# Side-chain preferences of a minibinder against an SprT-like domain

The starting design is a 92-residue helical minibinder that lays its first and third helices against an SprT-like domain-containing protein. All structures and binding changes described here are computational predictions, and none has been confirmed by measurement.

Target sequence: MNIPAKFNLMGQTIEVEYLKGLRVETDGVGEAAYGLNKIRIQENAEGNPRTREAIEETFCHELVHWILKMMEENNLRIDERFVGIFSGLLHQALSTFSWD

Starting design: DEEAFERFERAAEALIVAAEALLERIRRARRTGAYTPEELAEMMRLYFFIVVAFARLIRQVEVQGQPRAYRREITRLLRKIRRRLVRLRELL

This is the structural model for those sequences.
């Protein structure tokens, strides 16, 4: 799937940022940084190998966090089991889209 | 409750924004070599302001406790701030 450099959600521009050291800064491979208007993703880097599919899954995971934030669905937003399942299915759908 | 968590989250996110702004300012100063005593003093003042604000946020969590529903997210937010403060300490 294609990951945008930025997108709009509820009138806010959200930027996608790739970092070599995100895992060190956040103890995770992705971050929905609401105060920064960013999705931050651990890029494929020495000590942190990542496949393209893993990066795509991370983007979908953080996008779901952002959507739930904008919906004010805070209990779902912090439920990592729900977010993980929903974002996994979202990634599968977006990765398999076919236009004739 | 959810309202208390939302107030905590807004405060924590504000500290993350402040810490990232200071990180970017320090990184820029290092790239350009523009590291005057006045700039360093201001960077140190901003750093200690964030440290004090973080200590107050930790105190709030200790006094009020961590509701079970929000414990994991509260811990995650505090860790995000702490890691950025460690990075700031290393650069200053």
């Amino acid at each position: 799937m294609n990951i945008p450099a930025k997108f709009n959600l509820m009138g806010q521009t959200i930027e996608v940022e790739y970092l070599k050291g995100l895992r060190v800064e956040t103890d995770g491979v992705g971050e929905a940084a609401y105060g920064l208007n960013k999705i931050r993703i651990q890029e494929n880097a020495e000590g942190n190998p990542r496949t393209r599919e893993a990066i795509e899954e991370t983007f979908c995971h953080e996008l779901v966090h952002w959507i739930l934030k904008m919906m004010e669905e805070n209990n779902l937003r912090i439920d990592e089991r729900f977010v993980g399942i929903f974002s996994g299915l979202l990634h599968q759908a977006l990765s398999t889209f076919s236009w004739d | 409750d959810e309202e208390a968590f939302e107030r905590f989250e807004r405060a924590a996110e504000a500290l993350i924004v402040a810490a990232e702004a200071l990180l970017e300012r320090i990184r820029r100063a290092r790239r350009t070599g523009a590291y005057t005593p006045e700039e360093l003093a201001e960077m140190m003042r901003l750093y200690f302001f964030i440290v004090v604000a973080f200590a107050r946020l930790i105190r709030q969590v200790e006094v009020q406790g961590q509701p079970r529903a929000y414990r994991r997210e509260i811990t995650r937010l505090l860790r995000k701030i702490r890691r950025r403060l460690v990075r700031l300490r290393e650069l200053l």

At one end of the interface, binder Phe5, Tyr70 and Glu73 gather around target Ile78, while binder Glu9 pairs with target Lys69 and Arg77. In the middle, binder Val17 and Glu20 rest on target Gly35 and Leu36. At the other end, binder Arg27, Lys80, Arg83 and Arg84 face an acidic patch formed by target Glu25, Asp27 and Glu31. Each new design is made from, and compared with, the best so far, called the working design. Mutations always refer to the binder.

## The middle of helix 1 and the end of helix 3

The first design carries E13N+R83K. Glu13, in helix 1, grazes target Tyr34 and Gly35. Arg83, in helix 3, hydrogen-bonds to the backbone of target Val24, lies along Glu25 to Asp27 and forms a salt bridge with Asp27. Once the pair is introduced, the predicted interaction weakens. No reliable pose emerges, so neither mutation can be singled out, and the starting design stays.

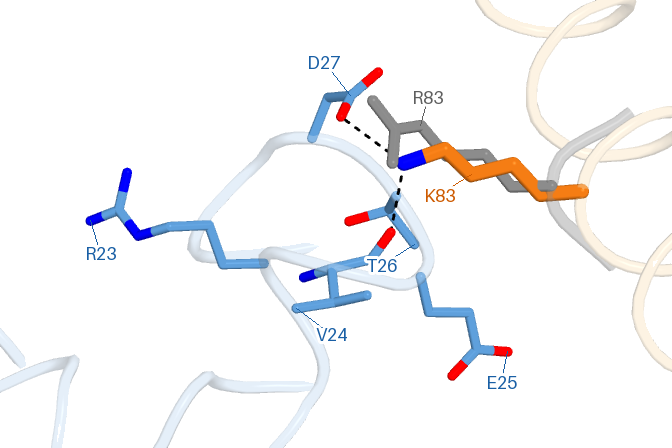
R83K beside target Val24 to Asp27, with the old side chain in gray, the new one in orange and target residues in blue. Each close-up shows one of several predicted models, with close polar atoms joined by dashes; some don't hold up in repeat predictions, and the text doesn't count them.

E13D+V17A shortens the same glutamate along with Val17, which sits on target Gly35. The pair seems to hurt computed binding. The pose is again uncertain. Glycine offers no side chain to pack against, so the binder may need to supply the reach that both mutations remove.

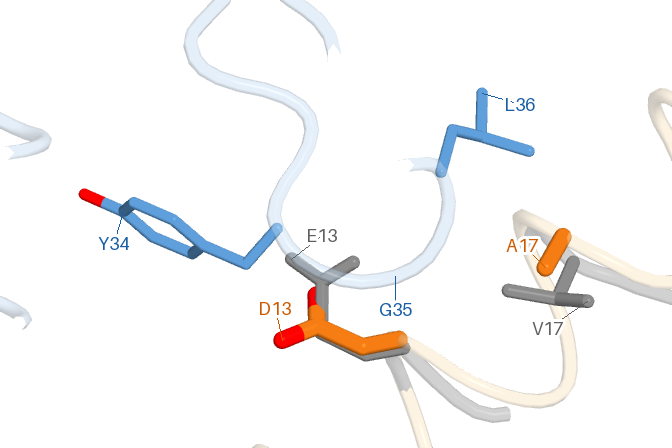
E13D+V17A with target Tyr34, Gly35 and Leu36.

I16P+E20D also lies in helix 1. Ile16 has no lasting target contact, whereas Glu20 leans on target Leu36 and pairs with Arg40, close to the like-charged Glu25. The variant is expected to lose much of its affinity. It cannot be placed with confidence. Proline lacks the amide hydrogen needed in mid-helix and plausibly distorts the binding face, though the shorter aspartate may contribute.

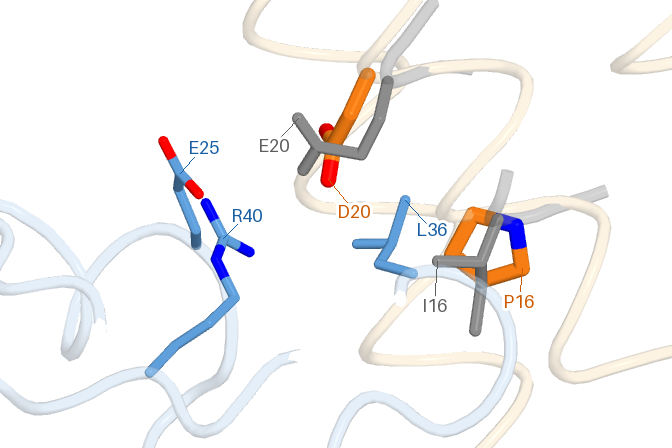
I16P+E20D laid onto the earlier design's pose, with target Glu25, Leu36 and Arg40.

L23K+R87Y replaces Leu23 in helix 1 and Arg87 in helix 3, neither of which steadily touches the target. This variant is predicted to bind more tightly, and it becomes the working design. Lys23 packs against target Glu25 and forms a salt bridge with it, despite the nearby target Arg40, while Tyr87 covers Val24 and Glu25. Binder Arg83 gives up its packing on Glu25 and its bridge to Asp27. Recruiting two idle positions apparently outweighs that cost, although their shares cannot be separated.

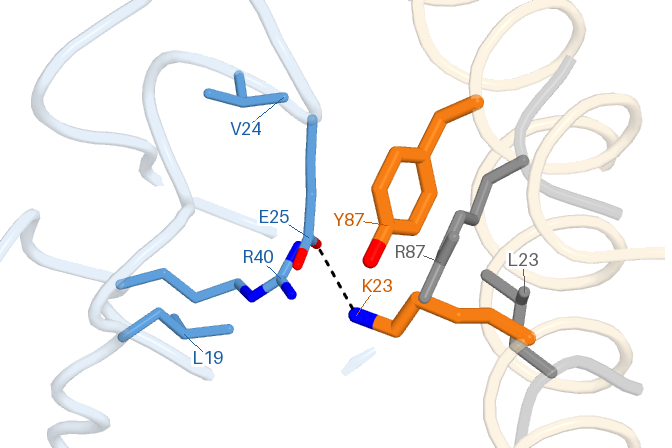
L23K+R87Y with target Leu19, Val24, Glu25 and Arg40.

## Around target Asn74 and Ile78

Y70R+E73D alters two helix 3 residues that rest on target Ile78, with Tyr70 also hydrogen-bonding to target Asn75. The pair is expected to be very detrimental relative to the working design. No dependable pose results. Arginine and the short, charged aspartate are probably poor cover for a hydrophobic isoleucine.

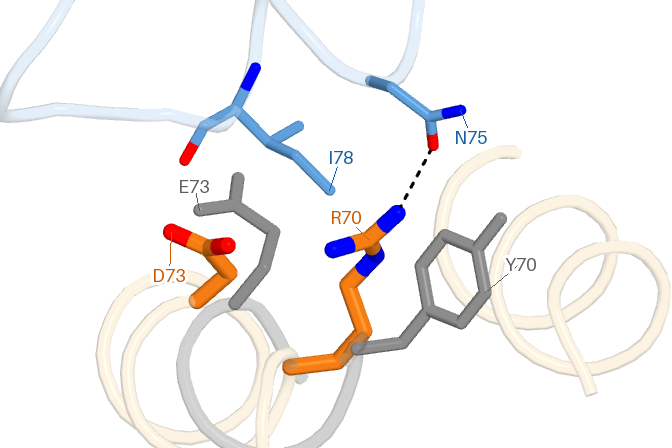
Y70R+E73D with target Asn75 and Ile78.

E2M+E13K removes two helix 1 glutamates with only glancing contacts, Glu2 at target Asn74 and Glu13 at target Tyr34 and Gly35. Predicted binding worsens sharply. Without a trustworthy pose the cause is unclear, but every design that has replaced Glu13 so far has fared poorly, hinting that it matters more than its contacts suggest.

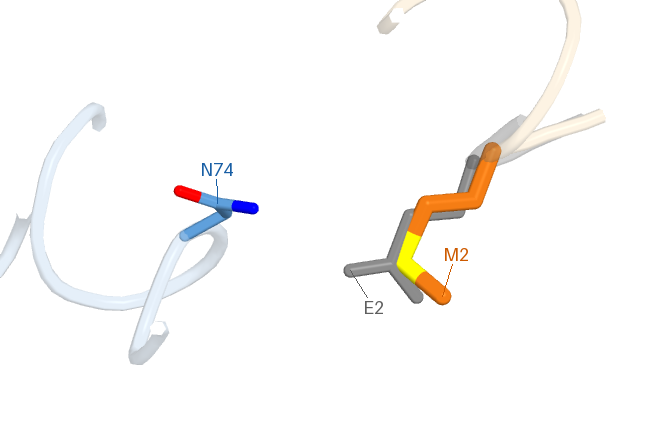
E2M laid onto the earlier design's pose, with target Asn74.

E6L stands alone, replacing a helix 1 glutamate that hydrogen-bonds to target Asn74. With leucine introduced, the modelled interaction strengthens, and the mutation is carried forward. Leu6 merely brushes target Asn74 and Arg77, so contacts do not explain the gain. Leucine's preference for helical conformations, or its lower cost of shedding water, may help.

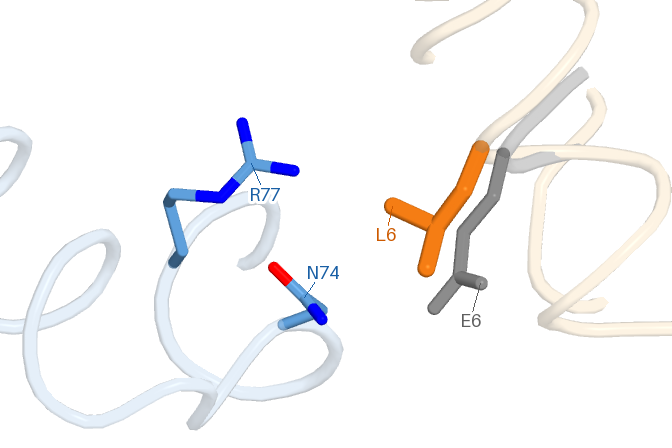
E6L with target Asn74 and Arg77.

L6F+E73L enlarges that lightly engaged leucine and removes the charge from Glu73, which packs on target Ile78. The pair appears, in prediction, to hurt binding badly. Phe6 presses on target Asn74 and Ile78, and Leu73 stays on Ile78. However, binder Glu2 moves the hydrogen bond it has been making with Asn74 to Asn75, Tyr70 loses its own to Asn75, and Arg83 leaves target Thr26. The added hydrophobic bulk may crowd this corner and displace its polar contacts.

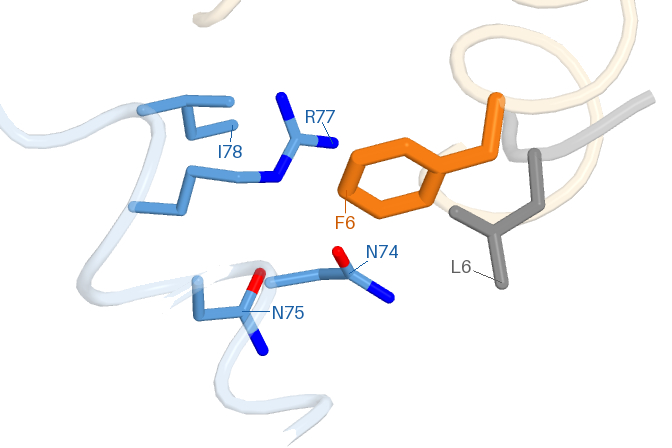
L6F with target Asn74, Asn75, Arg77 and Ile78.

L6F+E9W combines the same change at Leu6 with replacement of Glu9, a helix 1 residue salt-bridged to target Arg77. The variant is predicted to lose affinity heavily, and its pose is unresolved. Tryptophan cannot balance the arginine's charge, and neighbouring aromatic rings may not fit here. Phe6 has now appeared in two poor designs, though never alone.

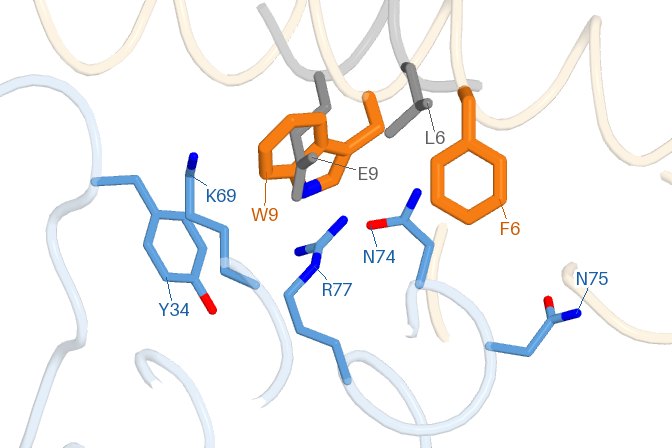
L6F+E9W with target Tyr34, Lys69, Asn74, Asn75 and Arg77.

## Helix 3 opposite target Thr26 and Glu31

R83K now appears by itself. In the working design, Arg83 bonds to the backbone of target Val24 and packs on Thr26 and Asp27. The variant is expected to bind about as well as before, and it is not adopted. Lys83 keeps only the Thr26 contact, so the others seem dispensable. This casts suspicion on E13N in the first design, although Arg83 then still had its salt bridge.

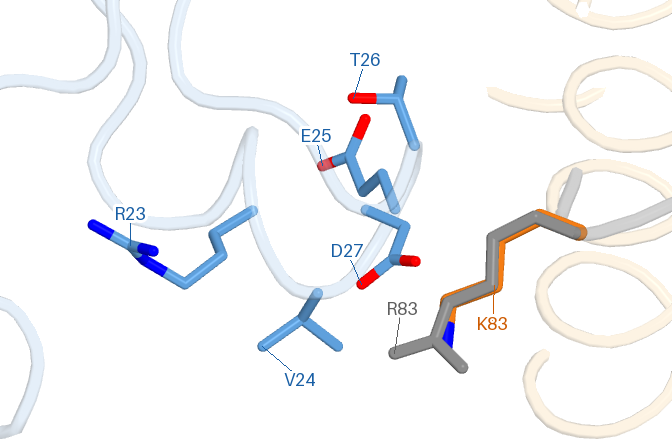
R83K with target Arg23 to Asp27.

E2L+K80E changes Glu2, hydrogen-bonded to target Asn74, and Lys80, which by now only skims target Thr26 and Glu31. The combination is predicted to be strongly detrimental to binding. Leu2 hardly reaches Asn74 and Asn75, and Glu80 places a negative charge beside Glu31. Binder Leu6 settles onto Asn74, while Arg83 slips off Thr26. Both the missing hydrogen bond and the new repulsion are plausible causes.

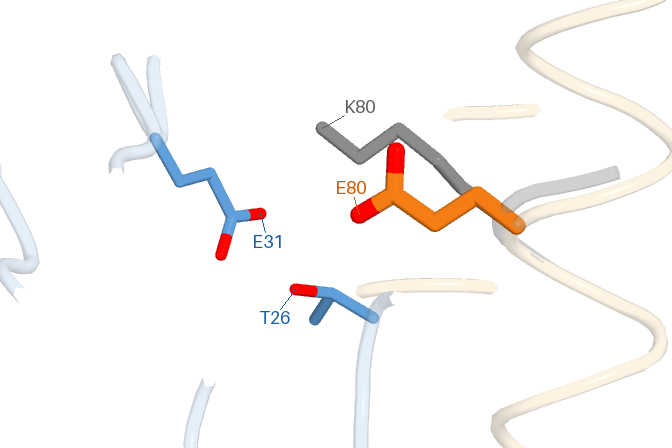
K80E with target Thr26 and Glu31.

R84I replaces an arginine that forms a salt bridge with target Glu31 while lying near target Arg40. Computed binding falls steeply. Ile84 makes only faint contact with target Glu25, and binder Tyr87 loses its packing on Val24. As the sole mutation, it shows the value of Arg84, whose bridge presumably anchors this end of the helix despite the neighbouring positive charge.

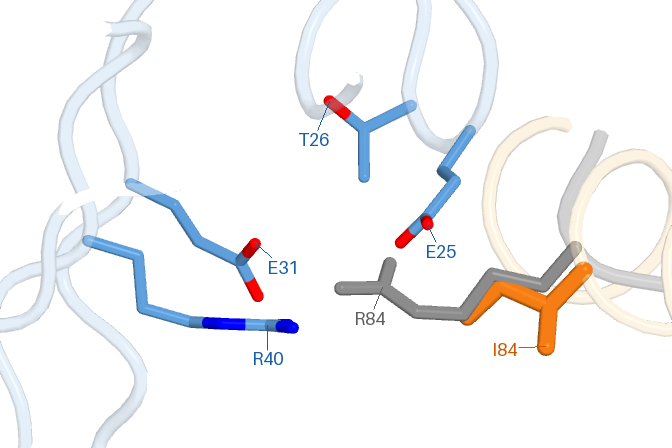
R84I with target Glu25, Thr26, Glu31 and Arg40.

## Helix 2 and the Ile78 contact

L57A+E73A trims Leu57, a helix 2 residue without steady target contact, and Glu73, which lies on target Ile78. Once both alanines are in place, the predicted interaction strengthens, and this becomes the working design. Ala57 remains clear of the target and Ala73 still meets Ile78. Elsewhere, binder Glu13 gains packing on target Tyr34, as does Lys23 on Glu25. A small, uncharged residue at 73 may let the helices seat more closely, but an indirect effect of Ala57 cannot be excluded.

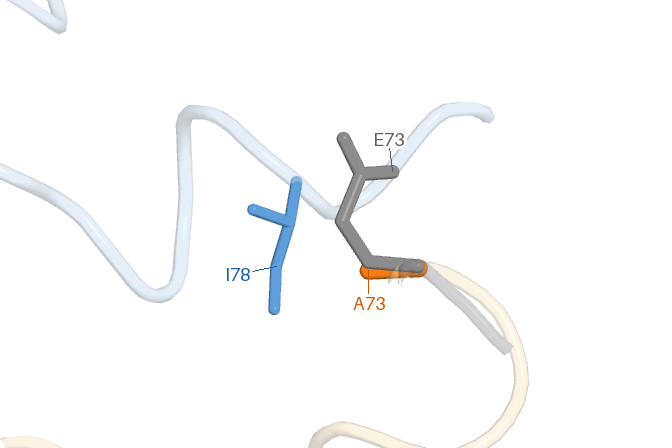
E73A with target Ile78.

M43R changes another helix 2 residue that makes no regular contact with the target. The prediction is that it hurts binding severely. Arg43 also stays away from the target, yet the pose shifts and binder Lys23 loses its packing on target Glu25. The effect looks indirect, perhaps because the new charge disturbs how the binder's helices pack together.

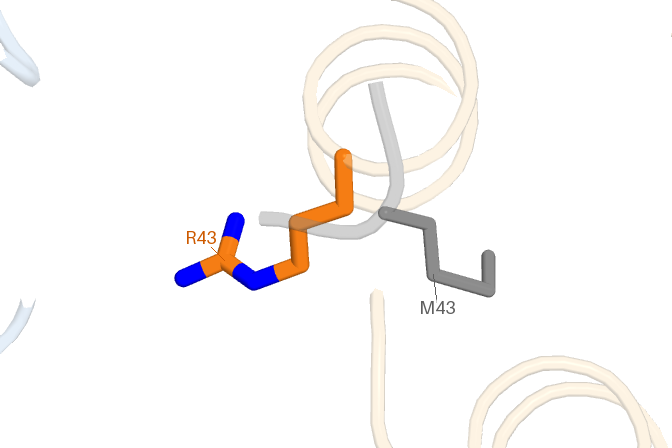
The site of M43R, with the old binder laid onto the new pose and no target residue near enough to draw.

## Both ends of the binding face

E2N+E20K replaces Glu2, bonded to target Asn74, and Glu20, which packs on target Leu36 and pairs with Arg40. The variant is expected to lose a great deal of affinity. Asn2 has no steady partner. Lys20 keeps Leu36 and finds a salt bridge with target Glu17, but sits near target Lys38 and Arg40. Binder Arg84 gains packing and a bridge at target Glu25. These new pairings apparently cannot offset the repulsion, the lost Asn74 bond, or both.

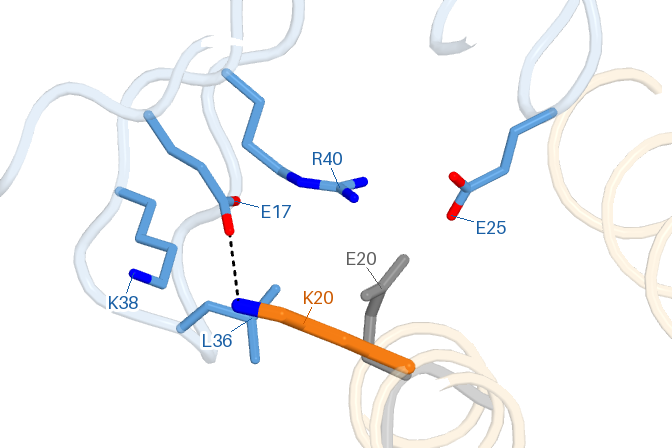
E20K with target Glu17, Glu25, Leu36, Lys38 and Arg40.

E20T+Y70M revisits Glu20 together with Tyr70, the partner of target Asn75 and Ile78. This variant is predicted to bind about as well as the working design, which is retained. Thr20 still rests on target Leu36, while Met70 only grazes Asn75 and Ile78. Threonine sheds both the attraction to target Arg40 and the repulsion from Glu25, which may roughly cancel. A gain at one position could also mask a loss at the other.

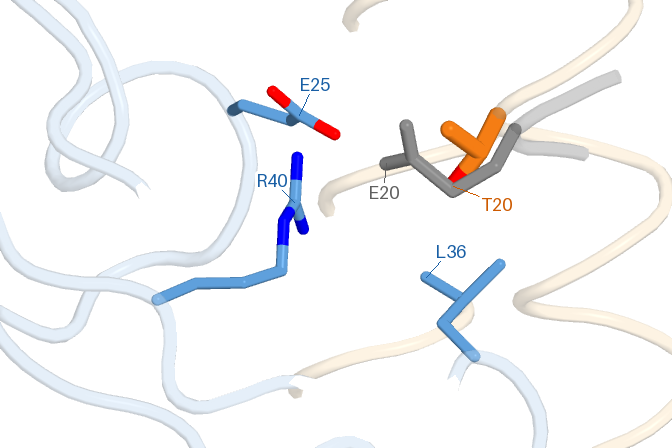
E20T with target Glu25, Leu36 and Arg40.

Y70F+A73I removes the hydroxyl through which Tyr70 bonds to target Asn75 and enlarges Ala73, its neighbour on target Ile78. The pair is expected to be highly detrimental to binding, and it yields no convincing pose. Since the Met70 design manages without that hydrogen bond, the bulky, branched isoleucine is the more probable cause.

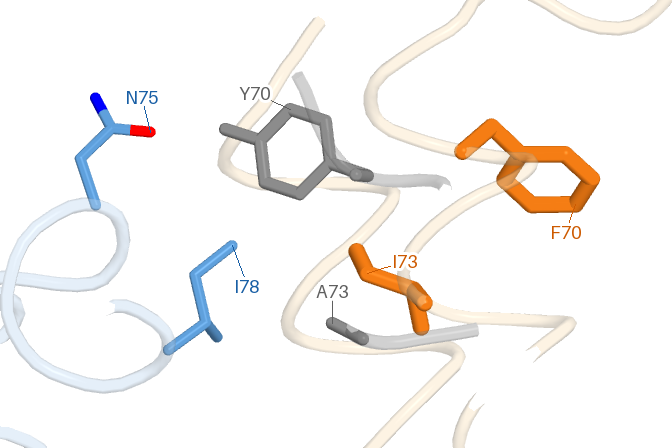
Y70F+A73I laid onto the earlier design's pose, with target Asn75 and Ile78.

V17E+R83W changes Val17, now on target Gly35 and Leu36, and Arg83, which contacts target Val24, Thr26 and Asp27. Predicted binding worsens. Both new residues keep the old packing partners, but Trp83 lacks the bond to the Val24 backbone. Binder Glu13 leaves target Tyr34, and Glu20 leaves Leu36 and nears the like-charged Glu31. Because Lys83 does without that bond too, the charge at 17 may be what unsettles helix 1, though tryptophan could contribute.

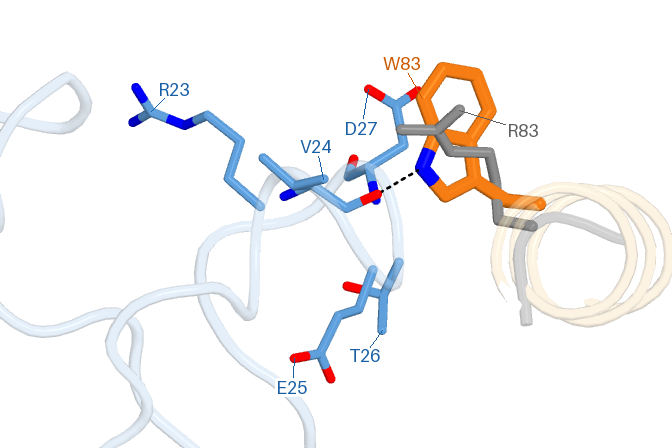
R83W with target Arg23 to Asp27.

A73M+R83K lengthens the alanine on target Ile78 and again swaps the arginine lying against target Val24, Thr26 and Asp27. With both introduced, the modelled interaction weakens greatly, and no credible pose remains. R83K alone was neutral in an earlier background, so Met73 is the likelier culprit, in keeping with the poor designs containing leucine or isoleucine there.

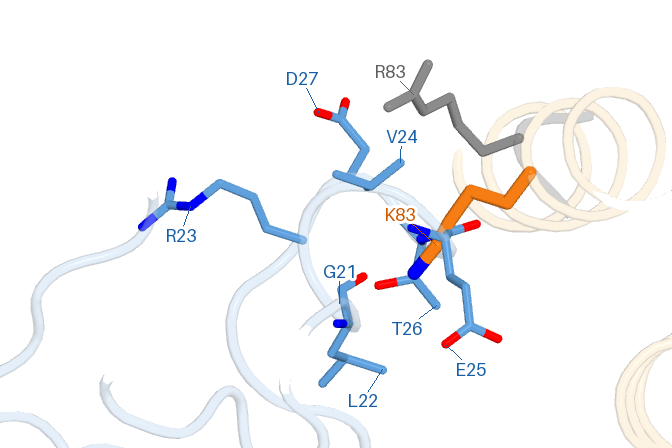
R83K laid onto the earlier design's pose, with target Gly21 to Asp27.

## What the target wants from a binder

The best design overall carries E6L+L23K+L57A+E73A+R87Y. It is predicted to bind far better than the start, with a confidently modelled interface.

Final design: DEEAFLRFERAAEALIVAAEALKERIRRARRTGAYTPEELAEMMRLYFFIVVAFARAIRQVEVQGQPRAYRRAITRLLRKIRRRLVYLRELL

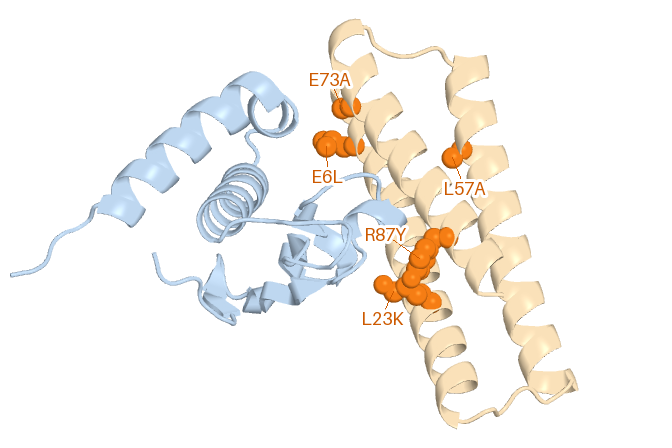
The final complex, with the target in pale blue, the binder in pale orange and side chains that differ from the start as orange spheres.

At the acidic patch, the predictions favor positive charge backed by packing. Binder Arg84 pairs with target Glu31 and has the clearest individual support. Lys23 and Tyr87 together engage target Glu25, with the tyrosine also covering Val24. Position 83 accepts arginine or lysine.

In the middle, they favor keeping binder Glu13 against target Tyr34 and the Gly35 backbone, and Val17 on Gly35 and Leu36. Position 20 packs on Leu36 as glutamate or, alongside Met70, as threonine.

Around target Ile78, the favored arrangement is binder Phe5 and Tyr70 with a small alanine at 73 and leucine at 6. Binder Glu2 bonds to target Asn74, and Glu9 pairs with target Lys69 and Arg77.

The predictions disfavor large hydrophobic residues at 73, phenylalanine at 6, acid at 17 or 80, lysine at 20, proline within helix 1, and replacement of Glu2, Glu9 or Glu13. These warnings all rest on paired mutations and are less certain than those against isoleucine at 84 or arginine at 43, a position that matters without touching the target.